Engineering a minibinder against an Immunity 53 family protein

The target is an Immunity 53 family protein from Verrucomicrobiales, and the sequence used here may be a single domain of it. Its binding site is formed by two helices, one near each end of the chain, and the loops beside them.

Target sequence: MNAPNPPASDSTVDFSDLIAWYQSHCDDSWEHQYGVRLETLDNPGWLLTVDLIHTELEGHPMAPLQEGINPAGKPLAPRWLHCYVSENQFRGACDPTQVARLFREFDRFRRAALAL

Starting sequence of the 78-residue minibinder: GRPLTPEEAREKLGRLFAENGGNAAEALARELEQYRIEDLLTIASVIAKFLRRGLISESEYRAYSRVLREEARRLEAQ

Folding the sequences together gives this model.
């Protein structure tokens, strides 16, 4: 048990692989301009942004992952997800319940990029 | 085994590159045989950092990236 209060079902988010990735790029230069941001959205939802410039992930494409959104990217359902790469960033957005998925989709992108 | 940390990867790769000069691709291929796919991800990011810091050339980076890709594909096929 990691805490005195029981967690809500499926509320624990493991992003240790992202932590290690970020740490691997820290060199007293890169992290002063680039990094990782997690923010809330007024949709409502979450937005994970990861800078890829000057890393092994720069220049690698990702097929956009779109769930519960229309072709223009607007949410159509309470559960929605939009992950893509643009402007040398991974960007993952989702409804309030799916933040753990954003970290898993980034890790999936890392693995796919390694094998290409 | 426990995950390879970025610091451990940096130390191991630094020794490997120093011992082999610009011809470390074969040695890297042998070194990679002990690792899981998750460790290869860490190694890939650290090798990119070696390039960014000018410690290996672009041609070395391409060769080492190819070795990583070949091992990653082998592990995914298991």
């Amino acid at each position: 048990m990691n805490a005195p209060n029981p967690p809500a079902s499926d509320s624990t988010v493991d992003f240790s692989d992202l932590i290690a990735w970020y740490q691997s790029h820290c060199d007293d230069s890169w992290e002063h301009q680039y990094g990782v941001r997690l923010e809330t959205l007024d949709n409502p939802g979450w937005l994970l942004t990861v800078d890829l410039i000057h890393t092994e992930l720069e220049g690698h494409p990702m097929a956009p992952l779109q769930e519960g959104i229309n072709p223009a990217g607007k949410p159509l359902a309470p559960r929605w997800l939009h992950c893509y790469v643009s402007e040398n960033q991974f960007r993952g957005a989702c409804d309030p319940t799916q933040v753990a998925r954003l970290f898993r989709e980034f890790d999936r992108f890392r693995r796919a990029a390694l094998a290409l | 085994g426990r995950p390879l940390t970025p610091e451990e990867a940096r130390e191991k790769l630094g020794r490997l590159f120093a011992e082999n000069g610009g011809n470390a691709a074969e040695a890297l291929a042998r070194e990679l045989e002990q690792y899981r796919i998750e460790d290869l991800l860490t190694i890939a990011s650290v090798i990119a950092k070696f390039l960014r810091r000018g410690l290996i050339s672009e041609s070395e980076y391409r060769a080492y990236s190819r070795v990583l890709r070949e091992e990653a594909r082998r592990l995914e096929a298991q």

All structures and outcomes here are computer predictions, based on a model's assessment of the interface, and none has been measured.

The binder initially meets the target mainly through helix 3. At one end, its I37, E38 and L41 face the target helix bearing R110, R111 and L114. Further along, its S45, A48, K49 and R52 meet a largely polar patch that includes target S24, H25, D27, H54 and E56. Binder helix 4 covers target R111 and L114 through L116, while P6 of helix 1 rests on target A20 and S24. Each design mutates the running best, at first the starting binder, and is compared with it.

The first design makes A48M in helix 3, and computed binding goes up. Alanine touches only target E56, whereas methionine reaches T55 as well, so the longer side chain probably helps by covering more of this loop. Its neighbours adjust: binder L41 gains contact with target R111, S45 moves its hydrogen bond from target S24 to E56, and K49 bonds to the target backbone at H25 instead of S24 and C26. This design becomes the running best.

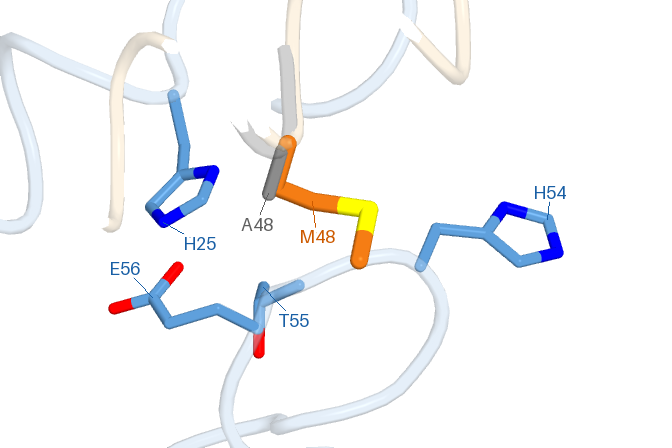
A48M beside target H25, H54, T55 and E56, with the old side chain in gray, the new one in orange and target residues in blue. Each close-up shows one of several predicted models, with close polar atoms joined by dashes; the text counts only contacts that most of the models share.

Combining R10Y in helix 1, K49Y in helix 3 and Y61D in helix 4 makes the modelled interface deteriorate sharply. Beforehand, K49 bonds to the backbone of target H25 and forms a salt bridge with target D27, while R10 grazes target Q23 and S24, and Y61 grazes target E56. Afterwards the binder cannot be placed reliably. Removing two positive charges and adding a negative one may suit this partly acidic patch poorly, but no single mutation can be blamed.

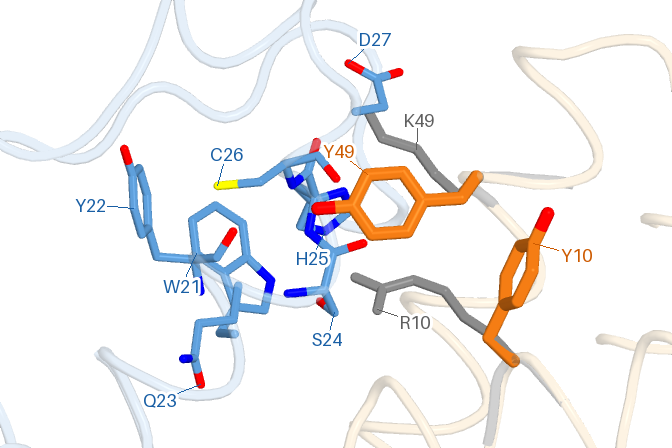
K49Y and R10Y laid onto the earlier design's pose, with target W21 through D27.

With L40V in helix 3, predicted affinity decreases. Both side chains only brush target L114, so the contacts do not explain the loss. Valine branches close to the backbone and generally favors helices less than leucine does, which may matter here.

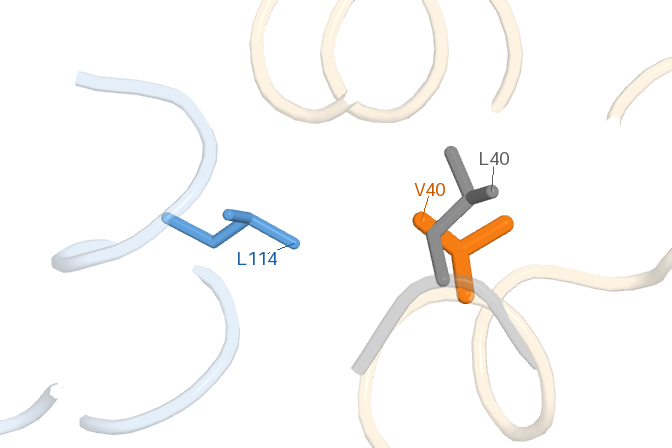
L40V beside target L114.

T42Y, also in helix 3, sends computed binding far down. Threonine lies at the fringe of target R110, whereas tyrosine presses against target A20 and S24. Binder P6 loses its contact with target A20, and the hydrogen bond from binder S45 returns from target E56 to S24. The ring seems to intrude on space already in use, so a new contact can come at the expense of the surrounding fit.

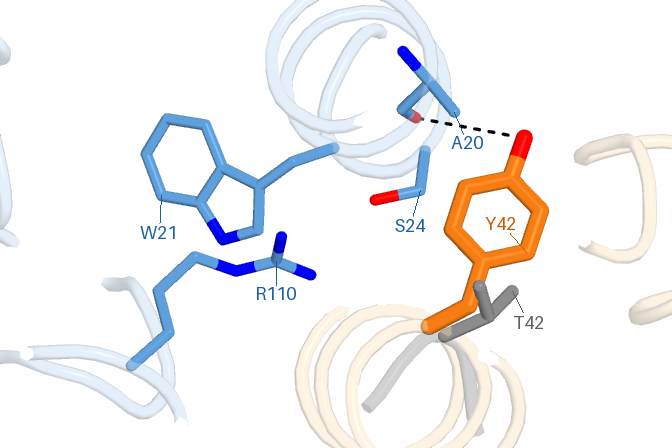
T42Y with target A20, W21, S24 and R110.

The next design carries R52Y, late in helix 3, and the modelled interface deteriorates. In the running best the arginine lies against target H54, and tyrosine does the same, leaving no obvious explanation in the contacts. The loss of a flexible, positive side chain near acidic target loops is one possible cause.

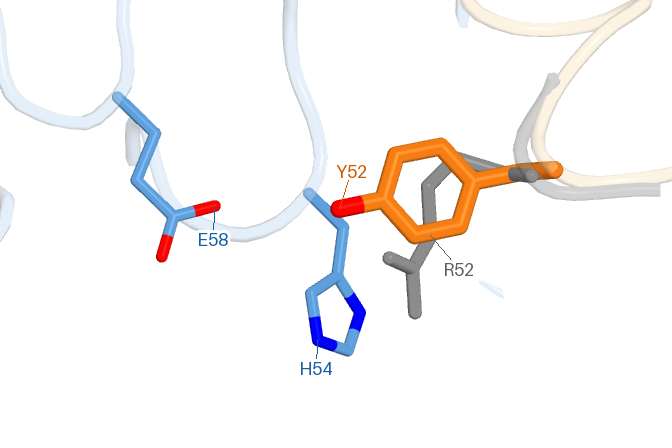
R52Y with target H54 and E58.

Predicted affinity decreases steeply with M48G. Where methionine lay across target T55 and E56, there is now no side chain, and the model finds no dependable arrangement of the complex. Glycine probably costs both that packing and some stability in helix 3.

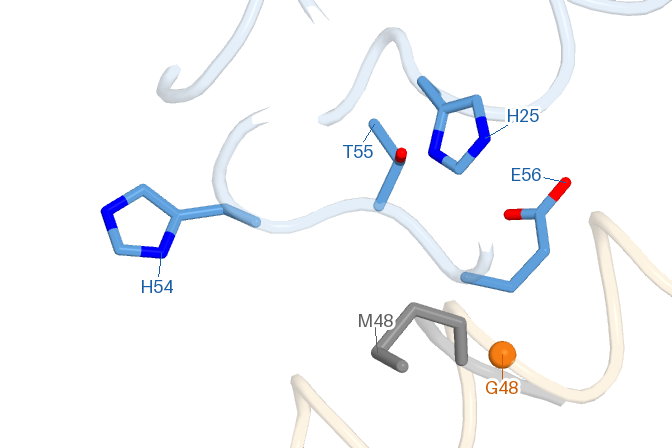
M48G with target H25, H54, T55 and E56.

M48L puts leucine at the same position, and computed binding again goes far down. The defined contacts with target T55 and E56 give way to an uncertain placement of the whole binder. Leucine resembles methionine in size and hydrophobicity, so shape is the likely difference: a slender, flexible chain may settle against this loop where a forked one cannot. The running best keeps M48.

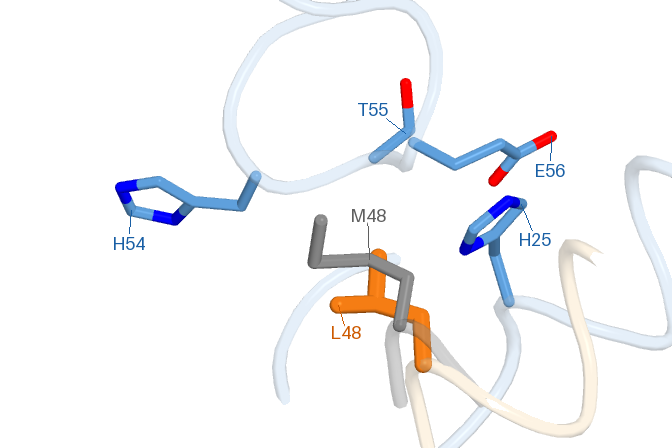
M48L with target H25, H54, T55 and E56.

E38K reverses a charge early in helix 3, and the modelled interface improves. Glutamate forms a salt bridge with target R111, but lysine pairs with target D17 on the other helix of the site. Binder P6 also gains contact with target Q23. One salt bridge thus replaces another, and the new one may hold the binder better across the two target helices. The running best now carries A48M and E38K.

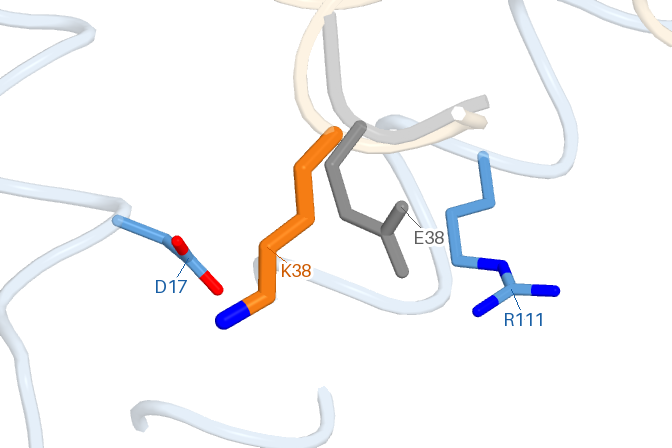
E38K with target D17 and R111.

When M48S is joined by R69K and R73W in helix 4, predicted affinity decreases. Serine hydrogen-bonds to target E56 but lacks methionine's reach to T55. K69 keeps the contacts with target A115 and L116 and adds a bond to the L116 backbone, while W73 loses arginine's bond to the A115 backbone and hardly meets that residue. Elsewhere, binder R10 loses a bond to the backbone of target Q23, and K38 sits less closely against target D17. Shortening residue 48 is a plausible cause, though this design does not isolate it.

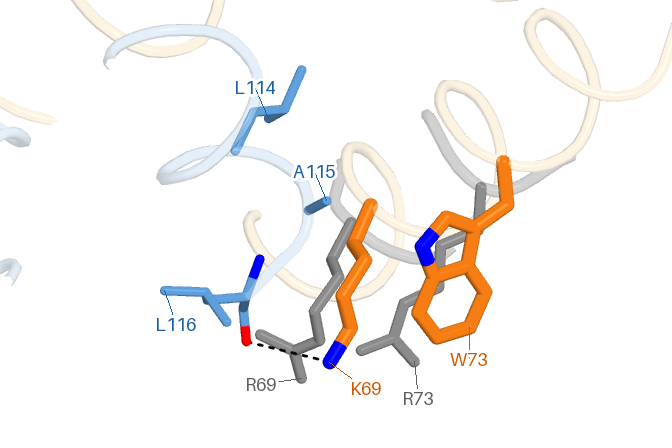
R69K and R73W with target L114, A115 and L116.

R2E, in the binder's opening loop, leaves computed binding essentially unchanged. Neither residue makes lasting contact with the target, which probably explains why even a charge reversal matters so little. The mutation is not kept.

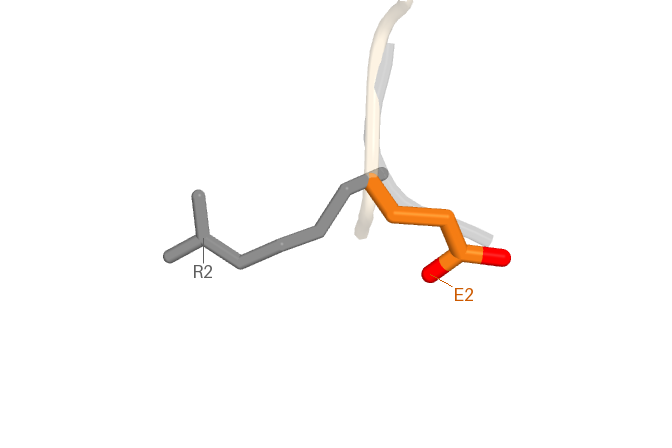
R2E, with no target residue close enough to be drawn.

After A25V in binder helix 2, the modelled interface is about the same. Alanine and valine both stay clear of the target, and the binder appears to have room for the extra bulk. The running best stands.

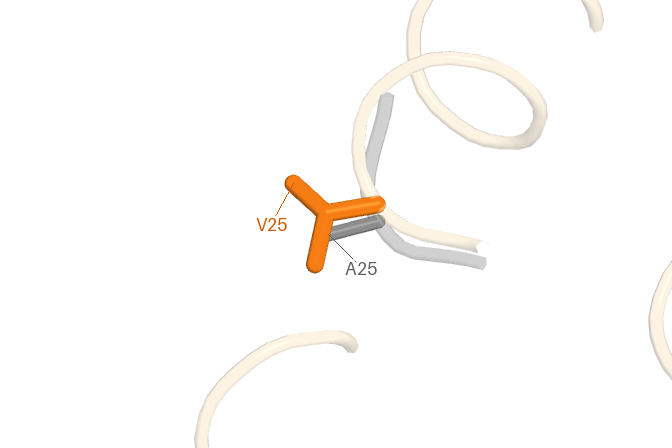
A25V, with no target residue near enough to show.

Three mutations in helix 3, I37E, S45D and R52A, together cause a large decrease in predicted affinity. In the running best, I37 leans on target R111, S45 touches target H25 and hydrogen-bonds to E56, and R52 bonds to target H54. The variant has no reliable bound position. Aspartate at 45 might repel target E56, and alanine at 52 cannot replace arginine's side-chain bonding, but the contributions cannot be separated.

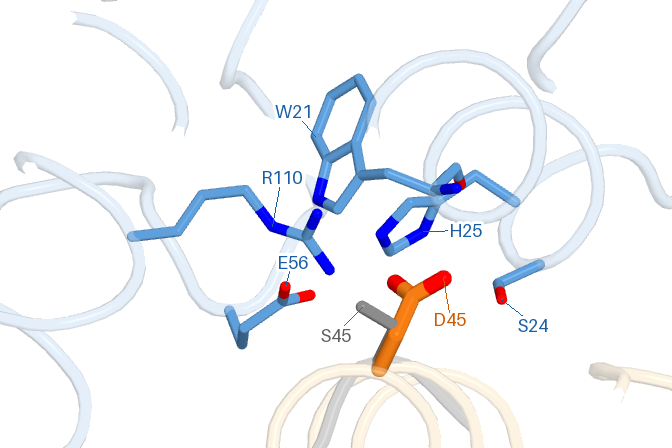
S45D laid onto the earlier design's pose, with target W21, S24, H25, E56 and R110.

A29V makes another alanine-to-valine exchange in helix 2, and computed binding drops sharply. Neither residue has a persistent target contact, and the only loss seen is the bond from binder R10 to the backbone of target Q23, which seems too little to explain the result. Valine may crowd the binder's own helices and shift its binding face. As the contrast with A25V shows, the same substitution away from the interface can have very different predicted effects.

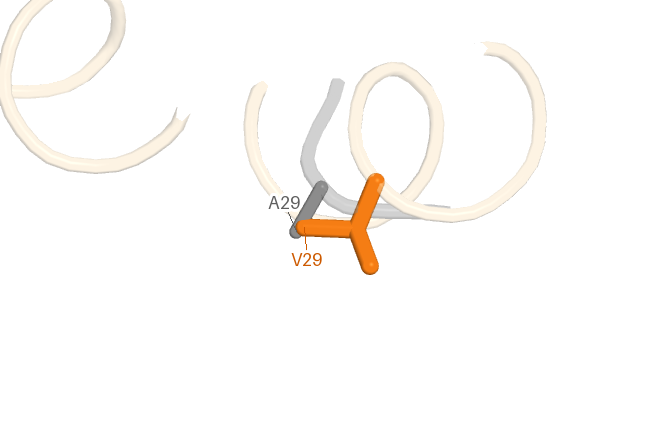
A29V, with no target residue within drawing distance.

With E76A in helix 4, predicted affinity holds roughly steady. The glutamate forms a salt bridge with target R111 in the starting binder, but only skims it in the running best. Alanine gives up that marginal contact at little apparent cost, and is not carried forward.

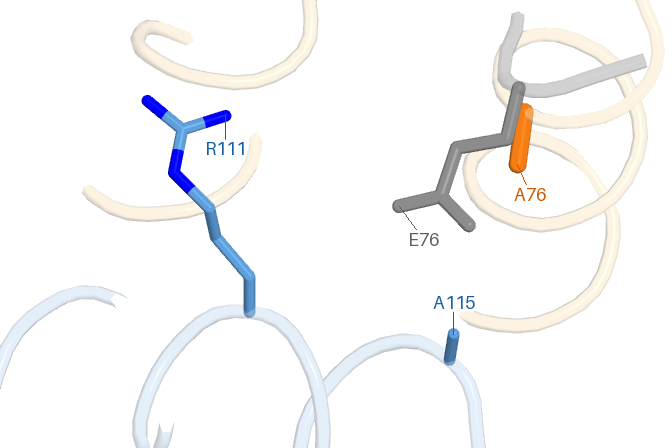
E76A with target R111 and A115.

The modelled interface deteriorates severely when L40V, L41A and A44L are made together in helix 3. Originally L41 nestles among target R110, R111 and L114, while L40 lightly touches target L114, and A44 lies at the edge of target E56 and L114. The mutated binder cannot be positioned with confidence. L40V is already unfavorable alone; removing the L41 packing and adding bulk at 44 may compound the damage.

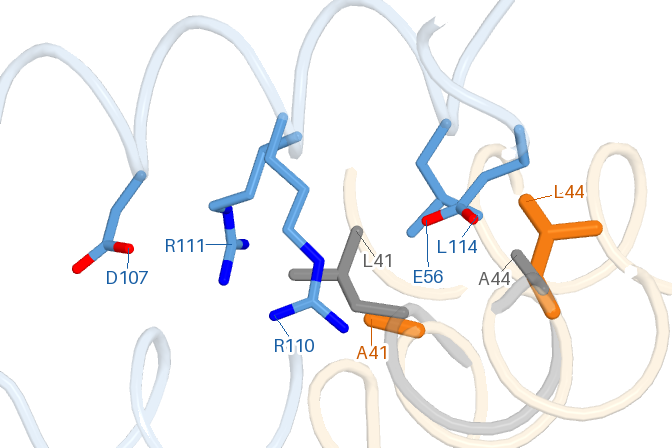
L41A and A44L laid onto the earlier design's pose, with target E56, D107, R110, R111 and L114.

Another design combines T5S in the opening loop with I37E and K49V in helix 3, and predicted affinity increases. Residue 5 stays away from the target. E37 lies against target R111 as isoleucine did, now with a complementary charge. V49 keeps contact with target H25 but gives up lysine's bond to that backbone and its salt bridge with target D27. Meanwhile binder M48 gains contact with target H25, and binder R52 hydrogen-bonds to both its side chain and its backbone. A closer fit around this histidine may outweigh the lost bonds, although no one mutation can take the credit. All three enter the running best.

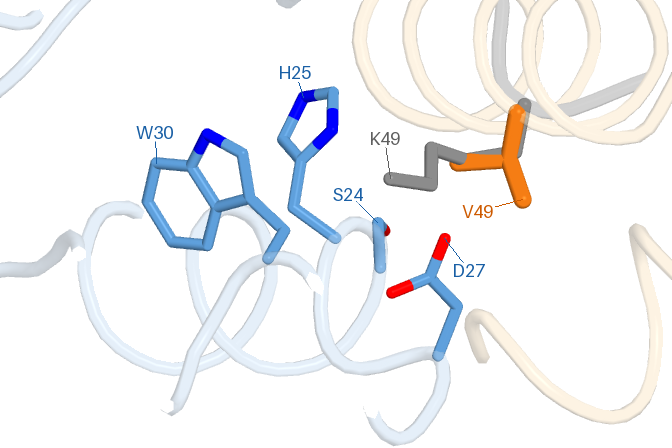
K49V with target S24, H25, D27 and W30.

L41Q, M48I and R53K, all in helix 3, bring computed binding down. Q41 retains contact with target R110 but loses R111 and L114, and I48 retains target T55 and E56 but loses H25. K53 lies more closely against target D27 than arginine did. Thinner packing at 41 and 48 probably outweighs that gain, though their shares are unknown.

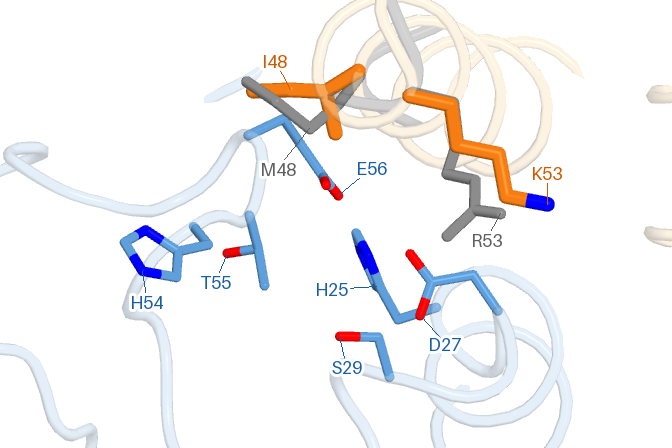
M48I and R53K with target H25, D27, S29, H54, T55 and E56.

R73W on its own, in helix 4, leaves the modelled interface much as it was. Tryptophan here preserves the hydrogen bond to the backbone of target A115 and also rests against that residue. This hints that R73W was not the main problem in its earlier combination with M48S and R69K, although the surrounding sequence has since changed. It is not adopted.

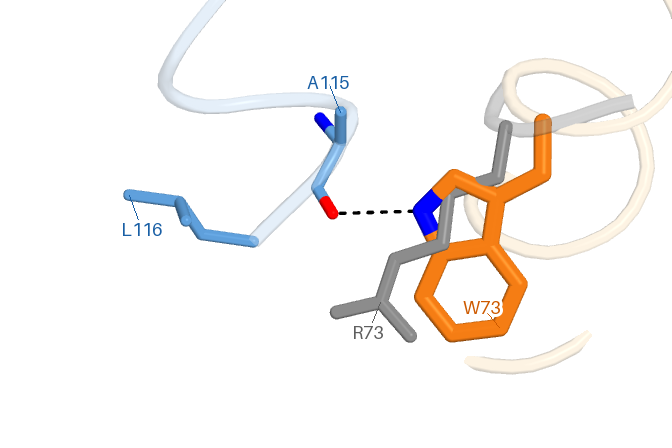
R73W with target A115 and L116.

The best design overall carries T5S, I37E, E38K, A48M and K49V. Its predicted binding is far better than that of the starting binder, and its interface is modelled with confidence.

Its sequence is: GRPLSPEEAREKLGRLFAENGGNAAEALARELEQYREKDLLTIASVIMVFLRRGLISESEYRAYSRVLREEARRLEAQ

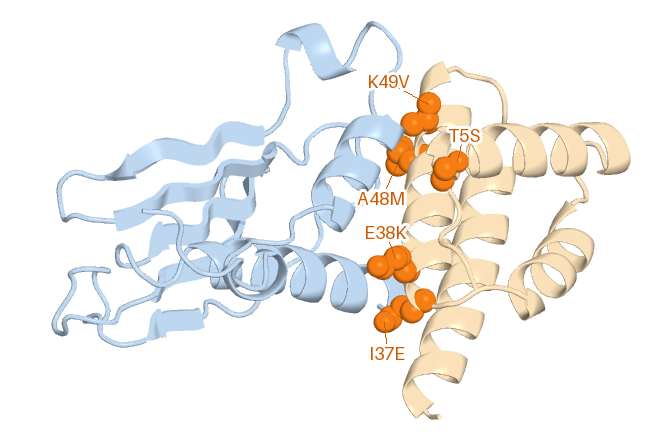
The whole final complex, with the target in pale blue, the binder in pale orange and the side chains that differ from the start as orange spheres.

For this target, the predictions favor a binder whose helix 3 carries the interface through two hydrophobic anchors. Leucine at 41 fits among target R110, R111 and L114, and a long, unbranched methionine at 48 spans target H25, T55 and E56. Around them, the preferred residues are lysine at 38 to pair with target D17, a small hydrogen-bonding serine at 45 for target E56, and arginine at 52 to engage target H25, D27, W30 and H54. Glutamate at 37 beside target R111 and a compact valine at 49 against target H25 are favored as part of a combination. At the edges, binder P6 covers target A20, Q23 and S24, while binder L40, R69, A72 and R73 cover target L114 through L116.

Binder positions 2, 25, 73 and 76 tolerate the substitutions tried without a predicted gain. The predictions disfavor glycine or leucine at 48, tyrosine at 42 or 52, and valine at 40 or 29, even though residue 29 makes no steady contact with the target. With less certainty, because the mutations come in groups, they also argue against serine or isoleucine at 48, a small or polar residue at 41, and an acidic residue at 45 facing target E56.